# Nanobody variants against a DUF3168 domain-containing protein

The target is a DUF3168 domain-containing protein from a Verrucomicrobiota bacterium, possibly a single domain of it. Its site is made up mostly of β-strands, with an exposed strand edge and an acidic patch that extends into a loop.

Target sequence: MPETTTSGEQILEAVVAGPDGANRLFTVTGAANVQILASGDPDPVNPTWTFLVGPTLTRGQFYRAIAAASVASQGVSKRGVPSDYTVQINSVEADWDDESERVEVRVELFLSSSRATVNVNQLRYWVTILAQI

Starting nanobody sequence: QVQLQESGGGLVQPGGSLRLSCAASGFTFSDYTMSWVRQAPGEGREWVSYIKRSGTKAYYADSVKGRFTIARDNVKNTLYLLMDSLKSDDTAVYYCARVEHTDIYHEKHLKYDVWGQGTQVTVSS

Predicted starting complex, target first:
């Protein structure tokens, strides 16, 4: 099982028009290696994971970020027969984090199962960041 | 010396309200995410709420959403927990805790490097 960390980050940068003149647009992709192990049986659970992405930006440089994420690696361990499970992403939020001065992505998942235990080991993310030059 | 000191606990009736305070000293309070964690008798510690360093983002456990409000005053180096509509299930020792900086984390399993001594909240009729 990989250690919980982010990996494989790629950043594409462009100059774009913004509300106060020229700005930078960053497109950031990568992986978040997480440890989500749950049955959600009998009641669903909503694990929430948070991670940092992209370049360091000051408060004055940051305008906005938006993000998407997907489950990239998952498995199931059945505890009985018949069994089933559901894994989904409920929300993905991205905003500047004043502690690290980087964009923080917050992903809430939904997991439920019948007679199974589900693990999610990796999320992949795509984040767009608008910042001042 | 890094310290966290809770106060404001006590005995209240169901439906009542309390405000907990946590005074911080010996570190730059405004640089840290801060958390409230509670422990009921004979149980493990349960995350209640955390608030990011500027005070503009706060998150809550499902069991307290809509009833509890976390706040901070970075001038007074004080963390607060306003508890409304208290229930018997809220009876616990409440701890103030400083969140250790990490780049990736599970919201309910934050790592804490400084703890207060706790303040008792008892909800009974």
């Amino acid at each position: 099982m990989p250690e919980t960390t982010t990996s494989g980050e790629q950043i594409l940068e462009a100059v774009v028009a913004g509300p106060d003149g020229a700005n930078r647009l960053f497109t950031v992709t990568g992986a978040a290696n997480v440890q989500i192990l749950a049955s959600g049986d009998p009641d669903p659970v909503n694990p929430t994971w948070t991670f940092l992405v992209g370049p360091t930006l000051t408060r004055g440089q940051f305008y906005r970020a938006i993000a998407a994420a997907s489950v990239a690696s998952q498995g199931v361990s059945k505890r009985g027969v018949p069994s089933d499970y559901t894994v989904q992403i409920n929300s993905v939020e991205a905003d500047w984090d004043d502690e690290s001065e980087r964009v923080e992505v917050r992903v809430e998942l939904f997991l439920s199962s019948s007679r199974a235990t589900v693990n999610v080991n990796q999320l992949r993310y795509w984040v767009t960041i608008l910042a001042q030059i | 010396q890094v310290q966290l000191q809770e106060s404001g606990g006590g005995l209240v009736q169901p439906g009542g309200s309390l405000r907990l305070s946590c005074a911080a000293s010996g570190f730059t309070f405004s640089d840290y995410t801060m958390s409230w964690v509670r422990q009921a008798p004979g149980e493990g510690r349960e995350w209640v709420s955390y608030i990011k360093r500027s005070g503009t983002k706060a998150y809550y456990a499902d069991s307290v959403k809509g009833r509890f409000t976390i706040a901070r005053d970075n001038v007074k180096n004080t963390l607060y927990l306003l508890m409304d509509s208290l229930k018997s299930d809220d009876t616990a020792v409440y701890y103030c805790a400083r969140v250790e900086h990490t780049d990736i984390y599970h919201e309910k399993h934050l790592k804490y490097d400084v703890w207060g001594q706790g303040t008792q909240v008892t909800v009974s009729s």

All structures and binding effects here are predictions rather than measurements, and they may be mistaken. Numbering is sequential along each chain, with no antibody scheme, and residues belong to the nanobody unless marked as the target's. Each trial edits the incumbent, the best design so far.

In the starting design, T33 of CDR1 and several CDR2 residues face the acidic patch. CDR3 runs along the strand edge, where D103, Y105 and E107 pair backbone to backbone with target L52, T50 and T48.

## CDR2 and the charged surface

The first trial, Y59→E, is computed to be unfavorable. Y59 rests against target R106, and although glutamate could in principle pair with that arginine, the variant has no reliably modelled pose. The ring's packing may be worth more here than an opposite charge.

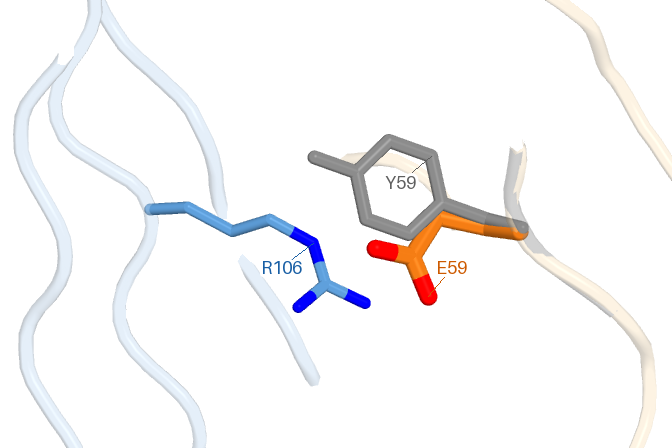
Y59→E overlaid on the earlier pose beside target R106, with the old side chain gray, the new one orange and the target's residues blue. These views use one predicted model apiece and draw its polar contacts as dashes; some don't hold up in repeat predictions, and the text doesn't count them.

Making K52→Y and K57→D together is also computed to be unfavorable. In the incumbent, K52 forms salt bridges with target D97 and E104, and K57 with target D95. The variant cannot be placed with confidence. Removing positive charge and adding an acid probably suits this patch poorly, though the edits' effects cannot be separated.

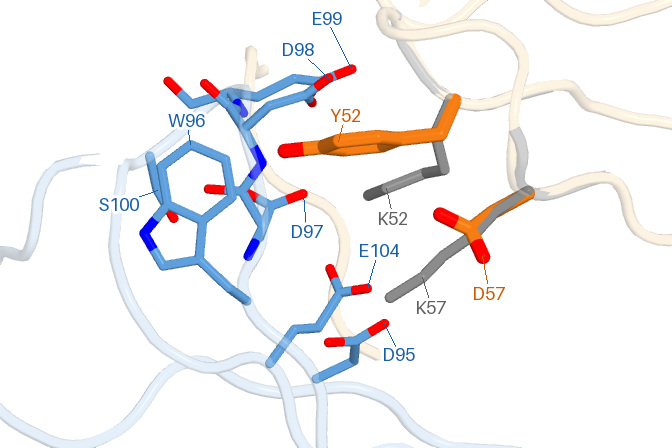
K52→Y and K57→D overlaid on the earlier pose, with target D95 through S100 and E104.

## CDR3 along the strand edge

D103→E is computed to be favorable, and the variant becomes the incumbent. Glutamate keeps the backbone pairing and packing with target L52 and adds a salt bridge to target R102. Its extra methylene plausibly lets the same charge reach a partner that aspartate cannot. Nearby, H101 gains a hydrogen bond to target E99.

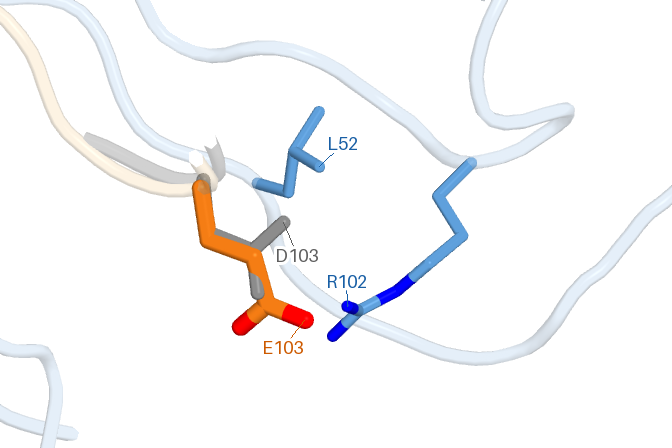
D103→E with target L52 and R102.

The next edit, E107→Y, is computed to be strongly unfavorable. Besides pairing with and lying against target T48, E107 forms a salt bridge with target R106. No dependable pose emerges with tyrosine, which could reflect the missing charge, the bulky ring or both.

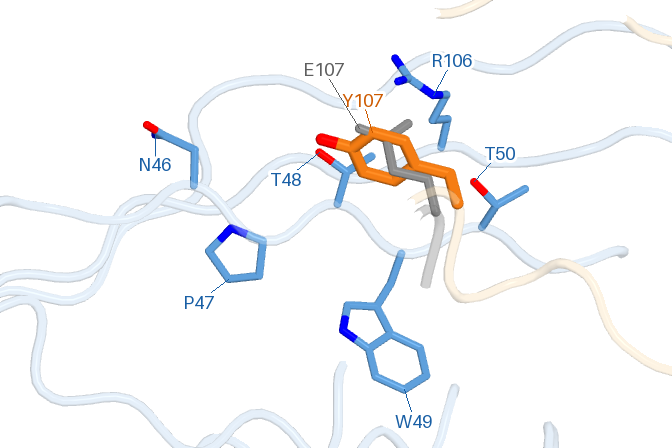
E107→Y overlaid on the earlier pose, with target N46 through T50 and R106.

For Y105→T, the computed effect is unfavorable. Y105 packs against target T50 and hydrogen-bonds to target E104. Threonine suits a strand but is probably too short to replace those side-chain contacts, although the variant's placement is too uncertain to confirm this.

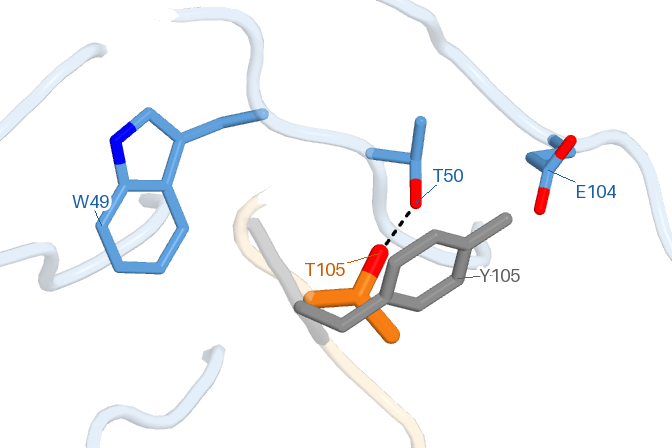
Y105→T with target W49, T50 and E104.

K108→Q is computed to be strongly favorable and is carried forward with E103. The lysine has no lasting contact with the target, whereas glutamine hydrogen-bonds to the backbone of target N46 and T48 and lies against target P47. An amide can both donate and accept hydrogen bonds, which likely helps it fasten this end of the paired strand.

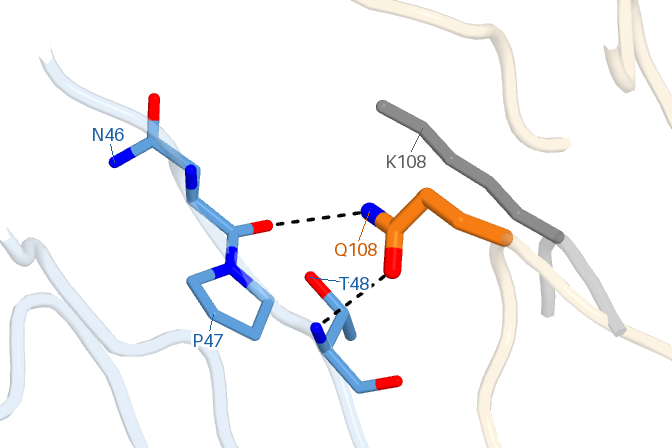
K108→Q with target N46, P47 and T48.

## Polar contacts in CDR2 and CDR3

Back in CDR2, Y59→D is computed to be unfavorable. Aspartate trades the ring's packing on target R106 for a salt bridge with it, while K57 loses a hydrogen bond to the backbone of target W96. Both acids tried at position 59 fall short of tyrosine, suggesting that a new charge pair need not repay lost packing.

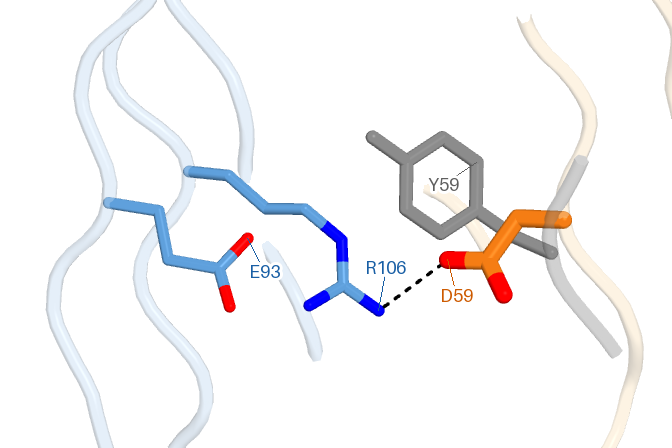
Y59→D with target E93 and R106.

The computed effect of K57→L is strongly unfavorable. Lysine offers a salt bridge to target D95 and a hydrogen bond to the backbone of target W96, while leucine only grazes those residues. Because this edit comes alone, it points directly to the value of the lysine's charged tip.

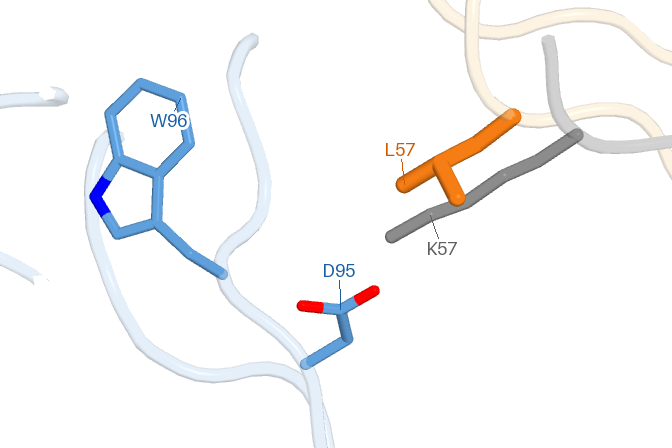
K57→L with target D95 and W96.

Combining S54→N with E103→I is computed to be strongly unfavorable, and leaves no convincing pose. In the incumbent, S54 just brushes target D98, while E103 holds the salt bridge to target R102. Isoleucine cannot make that bridge, which is a likely cost, but the asparagine may contribute too.

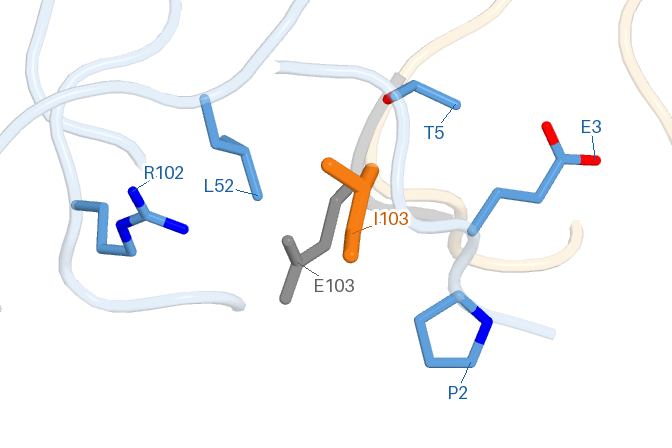
E103→I with target P2, E3, T5, L52 and R102.

## The middle of CDR3 and its surroundings

Together, Y105→T and H106→A are computed to be favorable, and both enter the incumbent. T105 retains the backbone pairing with target T50 but gives up the tyrosine's packing there and its hydrogen bond to target E104. A106 sits against target W49, as the histidine does, and H101 gains packing on target E99.

These contacts do not readily explain the gain. Y105→T alone is unfavorable in the earlier trial, but here both A106 and Q108 are present. The value of an edit appears to depend on its neighbors, and neither member of this pair can take the credit alone.

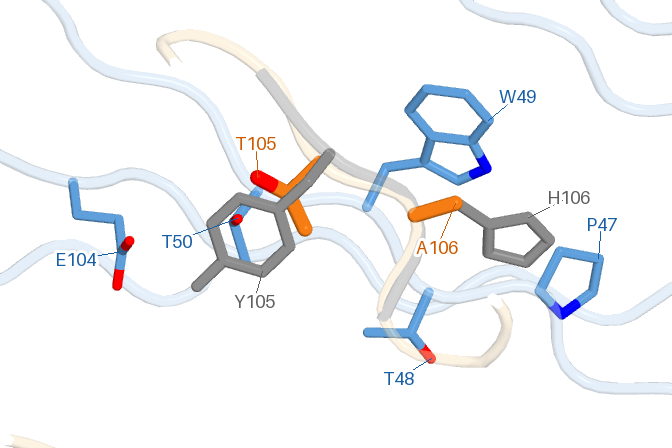
Y105→T and H106→A with target P47 through T50 and E104.

The pair E103→V and I104→Y is computed to be strongly unfavorable. Valine cannot keep the salt bridge to target R102, and tyrosine may be too large for the spot where I104 nestles among target T4, T5, A32, W49 and F51. With no trustworthy pose, either explanation remains possible.

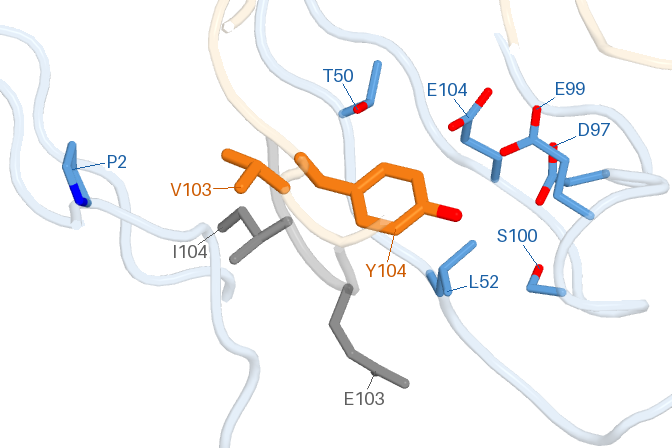
E103→V and I104→Y with target residues including P2, T50, L52 and E104.

T105→W is computed to be unfavorable. Tryptophan preserves the backbone pairing and adds packing on target T50 and E104. Elsewhere, R53 gains a backbone hydrogen bond to target E99 and Q108 settles against target P47. However, H101 loses its packing on target E99, and D62 comes close to the like-charged target E108. Those costs may outweigh the added contacts.

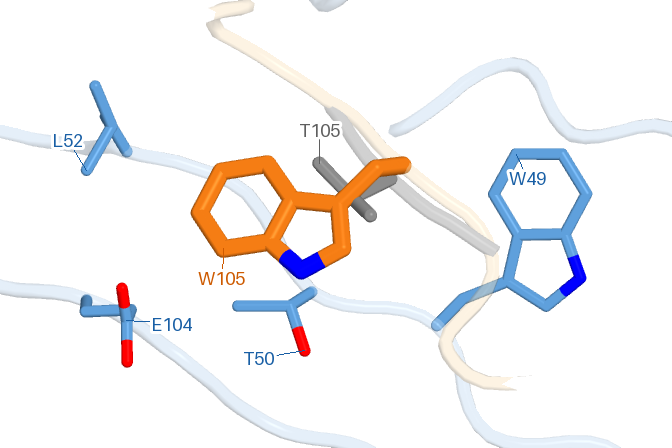
T105→W with target W49, T50, L52 and E104.

With H101→R and T105→F, the result is again computed to be unfavorable. H101 lies against target E99 and S100; arginine keeps the former contact and forms salt bridges with target D97 and E104. Phenylalanine keeps the backbone pairing and adds packing on target T50. The contacts alone do not account for the outcome, though arginine might compete with K52 for the same acids.

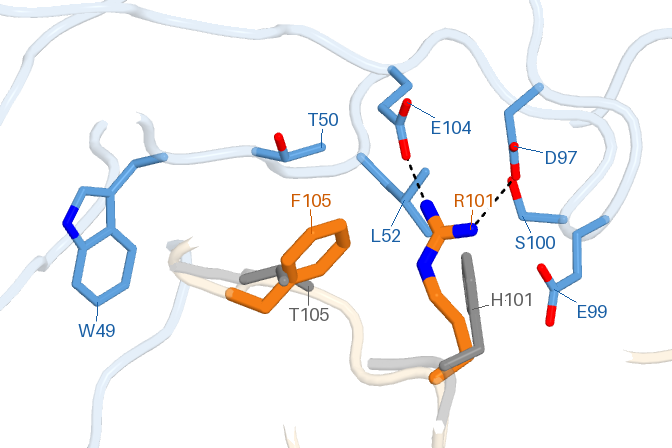
H101→R and T105→F with target residues including T50, D97, E99, S100 and E104.

R53→H with T105→I is computed to be strongly unfavorable. R53 lies across target D98 and E99 and hydrogen-bonds to the backbone of the former, while T105 pairs with target T50. The variant has no well-defined pose. Histidine may lack the arginine's reach, but an effect of isoleucine cannot be excluded.

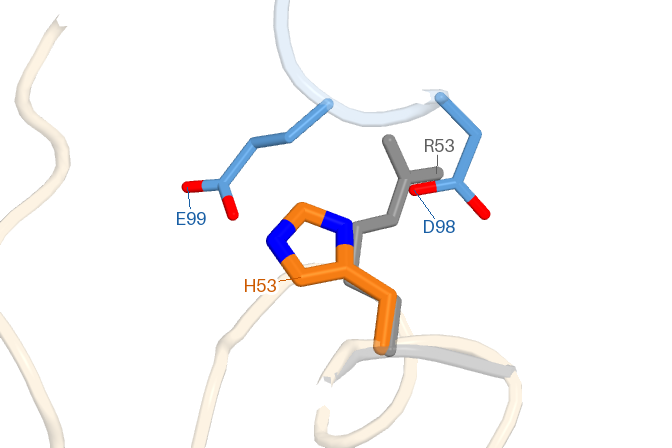
R53→H overlaid on the earlier pose, with target D98 and E99.

On its own, T102→D is computed to be strongly unfavorable. T102 makes only glancing contact with target L52, yet the variant cannot be positioned reliably. An added negative charge may be repelled by the acidic patch, or it may disturb the shape of CDR3.

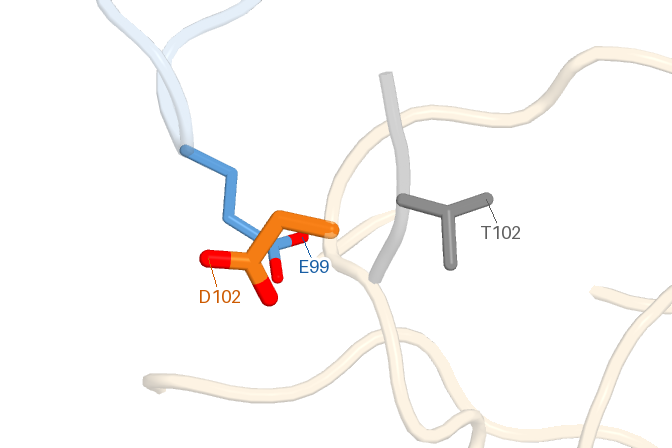
T102→D overlaid on the earlier pose, with target E99.

A106→N is computed to be roughly neutral, so the incumbent keeps alanine. Both side chains rest against target W49, and the amide finds no additional partner, suggesting some tolerance for small residues here.

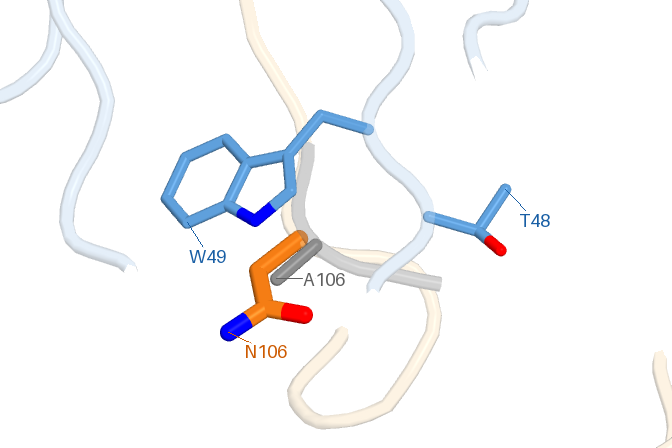
A106→N with target T48 and W49.

## The whole interface

The best design overall carries D103→E, Y105→T, H106→A and K108→Q, a combination computed to be strongly favorable relative to the start.

Final nanobody sequence: QVQLQESGGGLVQPGGSLRLSCAASGFTFSDYTMSWVRQAPGEGREWVSYIKRSGTKAYYADSVKGRFTIARDNVKNTLYLLMDSLKSDDTAVYYCARVEHTEITAEQHLKYDVWGQGTQVTVSS

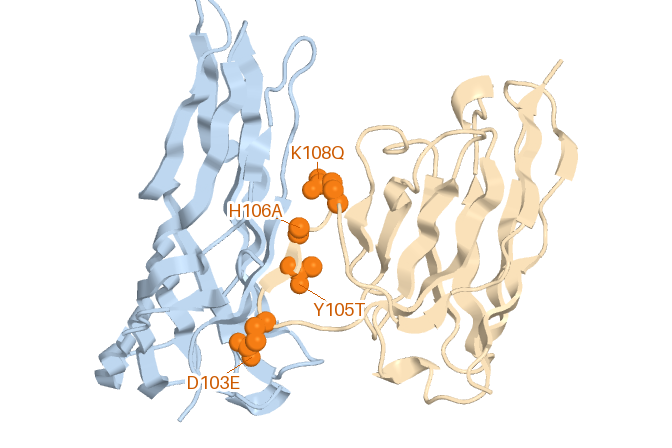
The final complex, with the target pale blue, the nanobody pale orange and the side chains that differ from the start as orange spheres.

The predictions favor a CDR3 that pairs with the target's strand edge through positions 103, 105 and 107. Glutamates at 103 and 107 reach target R102 and R106, hydrophobic I104 packs beside target W49 and F51, and a neutral amide at 108 engages the target's backbone. Small side chains at 105 and 106 are favored in combination, at least with Q108 present.

In CDR2, the predictions favor keeping long, basic side chains at 52, 53 and 57 against the acidic patch, with the clearest evidence at 57, and tyrosine at 59 against target R106. They argue against acids at 59 or 102, leucine at 57, tyrosine at 107 and tryptophan at 105. Hydrophobic replacements at 103 also look risky, although they appear only alongside other edits.